Mutating a minibinder against ammonia monooxygenase

The target was ammonia monooxygenase, with this sequence: MRTLSKILRADDQNSQLSFMCPGCKQVHIIKHGDGSGPRWAWNGDVEKPTFAPSILVRGKTLTDKGNRDIEDWREAGCPKGDQPFESVARVCHSFVTHGQIQFLADSTHELAGQTVDLPEFTE

The binder started as this sequence: NDIKGLFLFTDEGFEELRIKVREDEEEVDKILSKLTKTEIQIAFAMLGQAMGYDSLYIGKVSLENARAIFKFALKEYEEELKNR

Predicted complex (target, then binder):
């Protein structure tokens, strides 16, 4: 992983960009340039990135019960079998413009509808 | 001169890790044990994208538990691919 700035990281081949999402409090990745899969245009600015089009991140996260069940599963030695770790859907929908992230109202986190600066990586 | 044997931050590195989880699980454990919090978050995002989500989110878990969850999810995904 390569550091491009305090807010932007890239893979070793500079085809994938990573930033910290302050709404999800977790890293998002996007791809730029040529290649398979969805691709974003990037203004090339490492300090004040703009990506187009919008970024829609749909995923799932473990519930509190799911996290407890995984802890129990690990303590039991990771037994094979049915391990239904409970999770819920999450949505983060945003525009990144000039180093700021604007969250659309369909985002499922506390910053939905707000615009904030992209935070610096702390690691 | 061991390069960190994990290229999971590229598509090629992730695919290598996916295959390796079936073939050399102990090596995968070594690779995962070296990941920082940020690196495991990127790993989850890449796995989520491979599975047809745009990301997978880590809950409020220890870094050790996050590594174990990632390995479990990666094994499940590899098994799913073999059965297609």
């Amino acid at each position: 992983m390569r550091t491009l700035s305090k807010i932007l990281r890239a893979d070793d081949q500079n085809s994938q960009l990573s930033f910290m999402c302050p709404g999800c409090k977790q890293v998002h990745i996007i791809k730029h340039g040529d290649g398979s899969g969805p691709r974003w245009a990037w203004n090339g600015d490492v300090e004040k990135p703009t990506f187009a089009p919008s970024i829609l991140v749909r995923g799932k996260t473990l519930t509190d019960k799911g996290n407890r069940d995984i802890e129990d599963w690990r303590e039991a030695g990771c037994p094979k079998g049915d391990q239904p770790f409970e999770s819920v859907a999450r949505v983060c929908h945003s525009f990144v413009t000039h180093g700021q992230i604007q969250f659309l109202a369909d985002s499922t986190h506390e910053l939905a509808g707000q615009t904030v600066d992209l935070p610096e990586f702390t690691e | 001169n061991d390069i960190k044997g994990l290229f999971l931050f590229t598509d090629e590195g992730f695919e290598e890790l996916r295959i390796k989880v079936r073939e050399d699980e102990e090596e995968v454990d070594k690779i995962l044990s070296k990941l920082t919090k940020t690196e495991i978050q990127i790993a989850f995002a890449m796995l989520g994208q491979a599975m047809g989500y745009d990301s997978l989110y880590i809950g409020k878990v220890s870094l050790e538990n996050a590594r174990a969850i990632f390995k479990f999810a990666l094994k499940e995904y590899e098994e799913e691919l073999k059965n297609r």

All structures and outcomes here were computed, so each verdict came from a prediction and none from an experiment.

Design 1. We begin with I58Q, in a binder loop where the isoleucine's backbone had hydrogen-bonded to target Q26. The mutation was predicted to make the binder bind better, and this became the working design. The glutamine hydrogen-bonded to target T61 and lay against T61 and L62. Its amide probably helped by supplying a side-chain hydrogen bond, although contacts along binder helix 3 also rearranged.

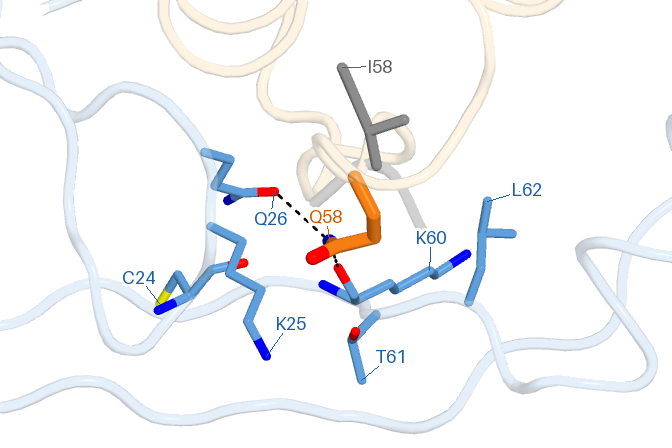
I58Q is shown near target Q26, T61 and L62, with the old side chain gray, the new one orange and target residues blue. These views use one predicted model apiece and draw its polar contacts as dashes; the description keeps to bonds found in a majority of the models.

Design 2. Next came I42M/L56I. Binder I42, in helix 3, had rested against target M1, R9, S18 and V27, and loop residue L56 against target K60. This variant was predicted to bind far less strongly than the working design and was dropped. It could not be placed reliably on the target, so there were no contacts to explain why two conservative changes cost so much.

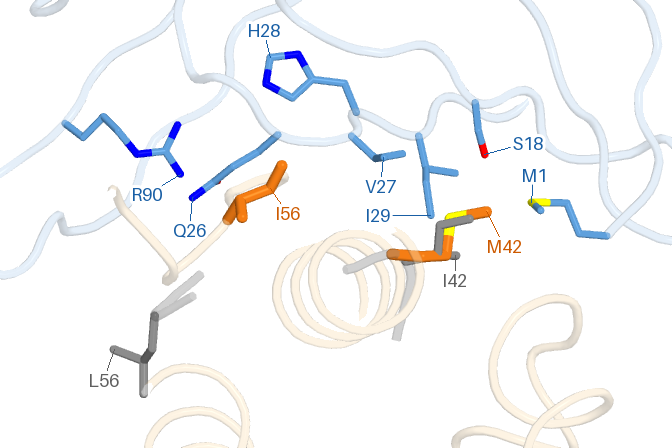
I42M/L56I is shown with target M1, S18, Q26 and V27.

Design 3. N65D/F72Y changed helix 4, where N65 had hydrogen-bonded to target R74 and F72 had leaned on target W73 and F85. The pair was predicted to strengthen binding, and both mutations were kept. D65 formed a salt bridge with R74. Y72 preserved the aromatic contacts and added a hydrogen bond to the backbone of target Q83. Either the charge pairing or the new hydroxyl could have supplied the gain.

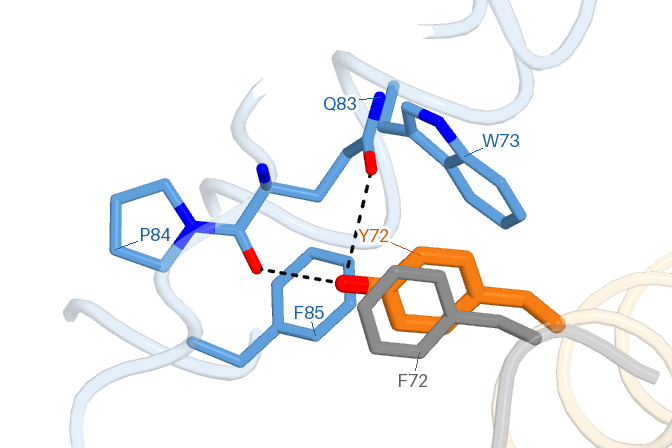
F72Y is shown with target W73, Q83, P84 and F85.

Design 4. T10Y/K37T/A68M changed three separate sites. Binder T10, in a loop, had grazed target Q13; K37, in helix 3, had hydrogen-bonded to target T122 and touched E123; and A68, in helix 4, had brushed target W73 and C78. With these mutations the modelled complex weakened, and the working design stood. Y10 reached target D11 and Q16, and M68 met C78, but T37 hardly reached its neighbors. Losing the long lysine's hold on the target's tail may have outweighed the added packing.

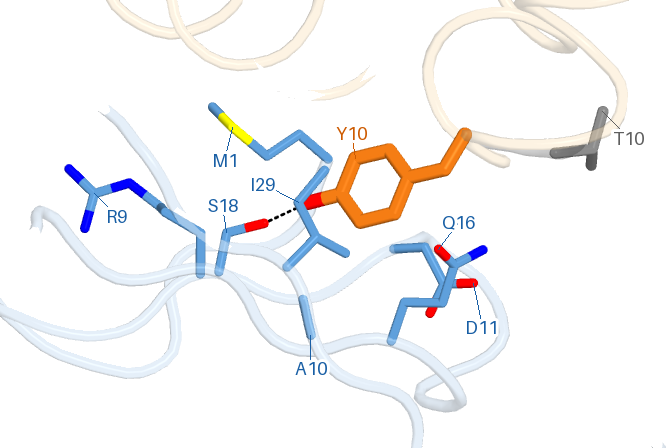
T10Y is shown with target R9, D11 and Q16.

Design 5. In E39F/Y72H, the helix 3 glutamate had only skimmed target M1, whereas the tyrosine had engaged target W73, Q83 and F85. Predicted engagement was greatly reduced relative to the working design, so neither mutation stayed. No dependable binding arrangement emerged. A smaller, more polar histidine might have suited that aromatic patch poorly, but its effect could not be separated from that of E39F.

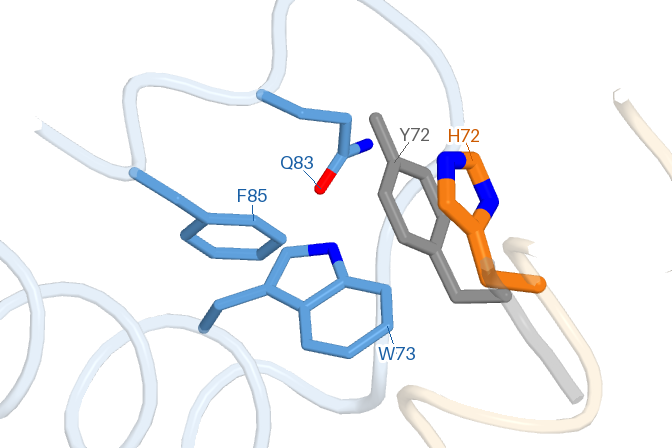
Y72H is shown with target W73, Q83 and F85.

Design 6. F7D replaced a loop phenylalanine that had no lasting contact with the target. Predicted engagement intensified, and the mutation joined the working design. The aspartate touched target D12 and hydrogen-bonded to its backbone, while binder T10 gained contact with target D11, and binder D11 bonded to target Q16. Two nearby carboxylates would normally repel, so the backbone bond and the neighboring gains presumably more than paid for that.

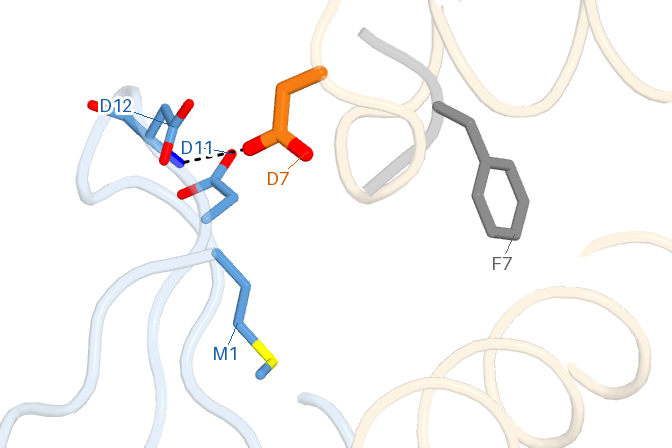
F7D is shown with target M1, D11 and D12, with the old binder laid onto the new pose.

Design 7. Then came E39Q/G59N/I69L. Binder E39 had touched target M1, loop residue G59 had no regular partner, and I69, in helix 4, had sat against target I70. The set was predicted to make binding worse and was discarded. Q39 still met M1, N59 grazed target N67, and L69 added target F85. The binder's hydrogen bonds from D11 to target Q16 and from K37 to target E123 disappeared, but others formed, so the contacts gave no clear explanation.

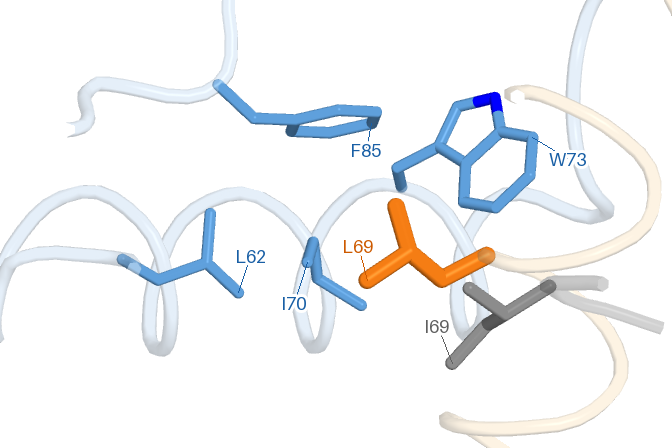
I69L is shown with target L62, I70, W73 and F85.

Design 8. K37R/Q58F replaced a lysine that had hydrogen-bonded to target T122 and E123, and a glutamine that had touched target Q26 and bonded to T61. In the prediction, this variant bound far less strongly than the working design, which stayed in place. R37 kept E123 but lost the T122 bond, and F58 lay against T61 without bonding to it. A bulky ring may have fitted this polar spot badly, though the arginine could have shared the blame.

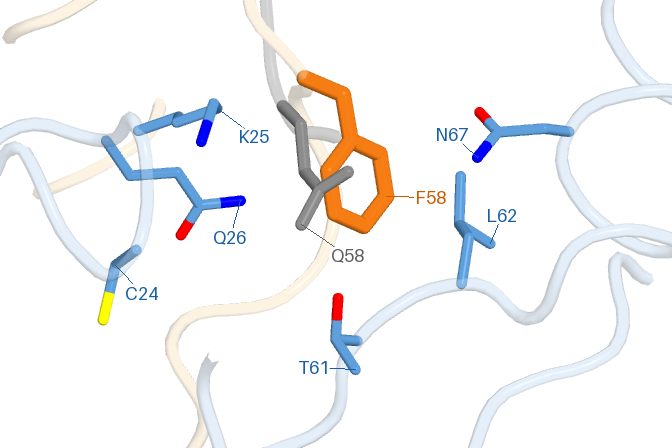
Q58F is shown with target Q26, T61 and L62.

Design 9. A45V changed a helix 3 alanine that had nestled against target V27 and I29. It was predicted to weaken binding sharply and was not kept. The valine touched only I29, and contacts shifted along the helix, with binder T38 losing target R9. The likely lesson was about space: where a helix lies this close to its partner, even a small branched side chain can push it out of position.

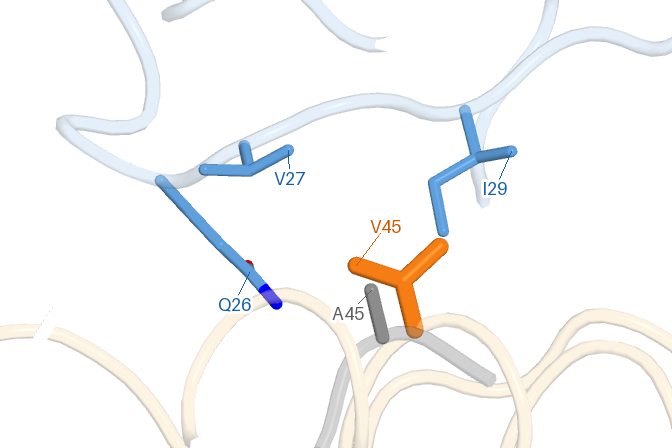
A45V is shown with target Q26, V27 and I29.

Design 10. Y57F/Q58I/I69L combined two loop mutations with one in helix 4. In the working design, Y57 had only brushed target Q26, Q58 had met target Q26 and T61, and I69 had touched target I70. The modelled complex strengthened, and all three were carried forward. The binder shifted, and F57 settled among target C24, Q26, H28, V57, K60, T61 and R90, pairing its backbone with target K60 and L62. I58 regained its backbone bond to Q26, and L69 added target F85. Removing the hydroxyl perhaps let the ring seat better, although tyrosine had made many of these contacts at the start. Isoleucine 58 had earlier been bettered by glutamine, and I69L had been in a losing set, so context may have mattered.

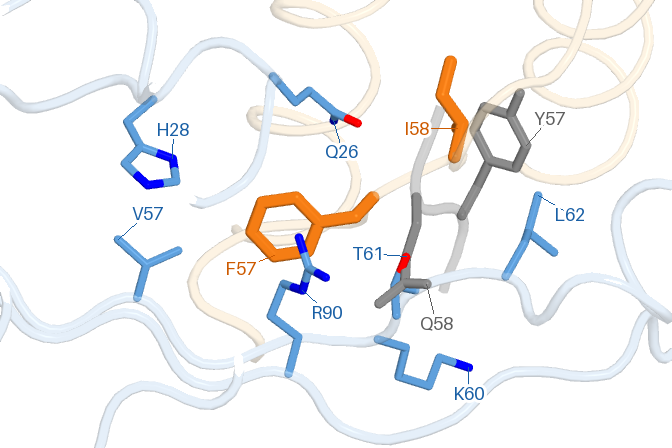
Y57F/Q58I is shown with target Q26, H28, K60, T61 and R90, with the old binder laid onto the new pose.

Design 11. In Q49L/L56E/F57N, Q49 of helix 3 had touched target I29, L56 had engaged target Q26 and K60, and F57 had filled the site just described. Computed engagement fell far below that of the working design, and the set was rejected. L49 still met I29, but E56 made only glancing contacts. N57 bonded to the backbone of target C24 and touched T61, losing most of the ring's packing. That loss was a plausible cause, though it was not tested alone.

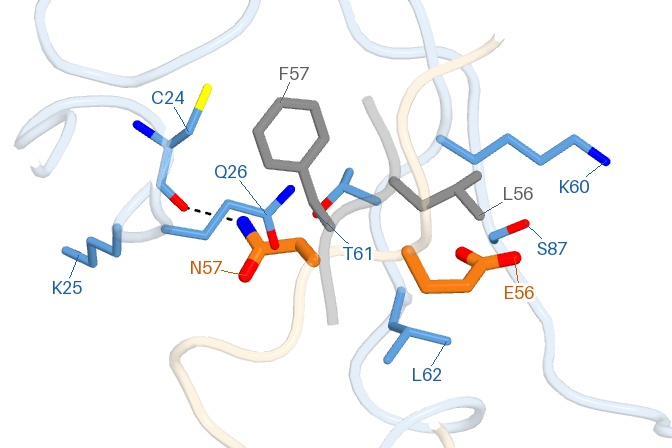
L56E/F57N is shown with target C24, Q26, K60 and T61.

Design 12. T10S/I42E/K60N followed. Binder T10 had touched target D11 and Q13, I42 had rested on target M1, S18, V27 and I29, and the binder's loop residue K60 had skimmed target N67. Predicted engagement grew, and this became the working design. E42 retained the isoleucine's partners while adding a salt bridge to target R9 and hydrogen bonds to S18 and the M1 backbone. N60 bonded through its backbone to N67, and S10 only grazed Q13. Glutamate seemed well matched to a greasy patch with a polar, positive rim, but the three mutations shared the credit.

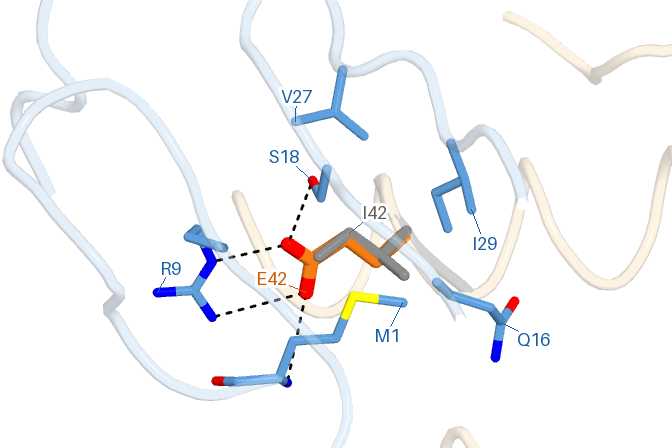
I42E is shown with target M1, R9, S18, V27 and I29.

Design 13. D7F restored the original residue where the aspartate had bonded to the backbone of target D12, close to the negative charges of target D11 and D12. The reversal was predicted to make the binder bind worse, so D7 stayed. The phenylalanine found no stable partner, and binder E42 lost its bond to target M1. As in design 6, the backbone bond appeared to be worth the repulsion.

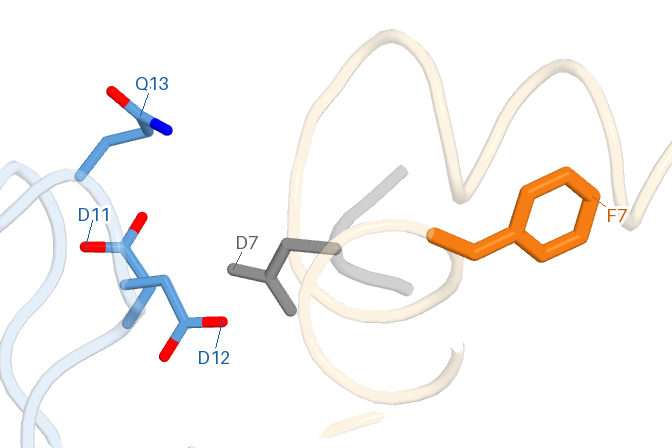
D7F is shown with target D11, D12 and Q13.

Design 14. T38E/D54W/F57Q altered helix 3 and the loop after it. T38 had leaned on target R9 and F121, D54 had held target R58 by a salt bridge and backbone hydrogen bonds, and F57 had occupied its site beside target Q26 and T61. The mutations were predicted to weaken binding severely, and none was retained. With no trustworthy placement of the binder, the cause remained uncertain, though removing both a charge pair and a well-packed ring could have unseated the loop.

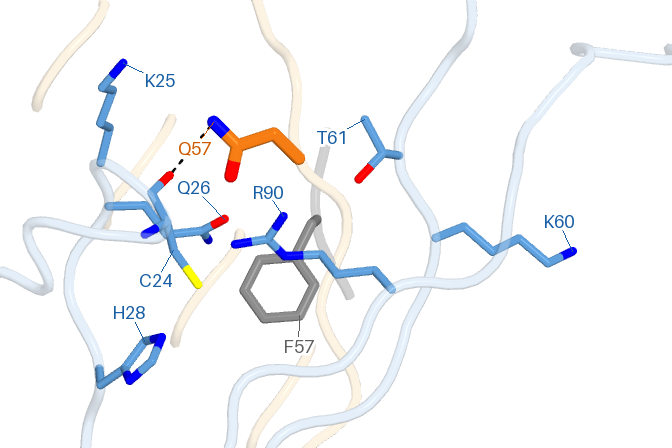
F57Q is shown with target C24, Q26, H28, T61 and R90.

Design 15. In D7Y/E15P/N60E, binder D7 had bonded to target D12, E15 in helix 1 had lacked a consistent partner, and N60 had bonded to target N67. The computed complex weakened greatly, leaving the working design unchanged. Neither Y7 nor P15 held the target, E60 merely brushed target K25 and N67, and binder D11 lost its salt bridge to target K31. Besides the lost bonds, proline may have distorted helix 1, since it lacks the backbone hydrogen that a helix uses.

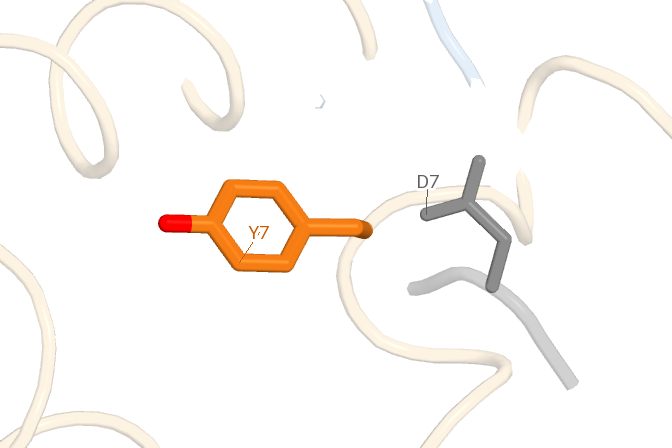
D7Y is shown with the old binder laid onto the new pose and no target residue near enough to draw.

Design 16. E42Y/V61N/Y72R replaced the glutamate paired with target R9, a loop valine lying against target N67, and the tyrosine beside target W73, Q83 and F85. Predicted engagement was reduced relative to the working design, and the set was left behind. Y42 bonded to target Q16 but gave up the R9 salt bridge and the bonds to target M1 and S18. N61 hydrogen-bonded to N67, and R72 gained a salt bridge with target D82. Those gains may not have repaid the loss of the charge at 42 or the ring at 72.

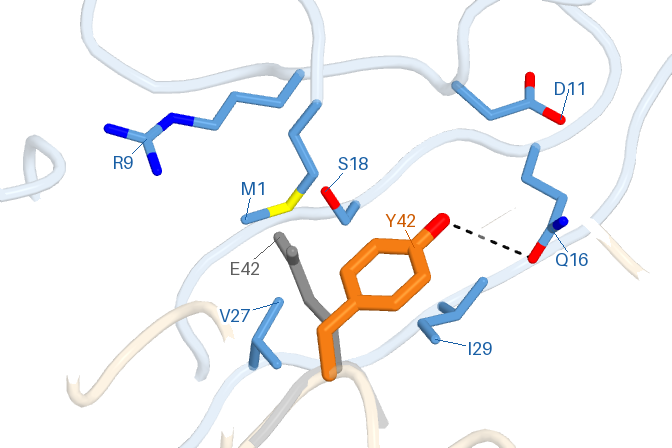
E42Y is shown with target M1, R9, Q16 and S18.

The best overall was design 12, which was predicted to bind far better than the start and had a confidently modelled interface. It carried F7D/T10S/I42E/Y57F/K60N/N65D/I69L/F72Y, with position 58 back at isoleucine.

Its sequence was: NDIKGLDLFSDEGFEELRIKVREDEEEVDKILSKLTKTEIQEAFAMLGQAMGYDSLFIGNVSLEDARALFKYALKEYEEELKNR

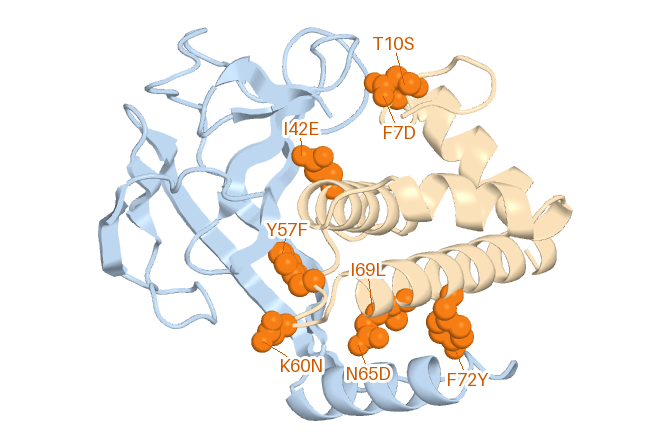
The whole final complex is shown with the target pale blue, the binder pale orange and side chains that differ from the start as orange spheres.

So what did this target want? In the loop after helix 3, the predictions favored phenylalanine at binder position 57, with backbone pairing to target K60 and L62, and a retained aspartate at 54 facing target R58. In helix 3 they favored glutamate at 42, reaching target R9, and a small alanine at 45 against target I29. In helix 4 they favored aspartate at 65 for target R74, with leucine at 69 and tyrosine at 72 on the hydrophobic patch of target I70, W73 and F85. Near the binder's start, they favored aspartate at 7, bonded to the backbone of target D12.

Of these preferences, only those at 7 and 45 were tested singly, and they argued against phenylalanine at 7 and branched bulk at 45. More tentatively, the combined mutations argued against polar amides at 57, an aromatic ring at 42 or 58, histidine or arginine at 72, and proline in helix 1.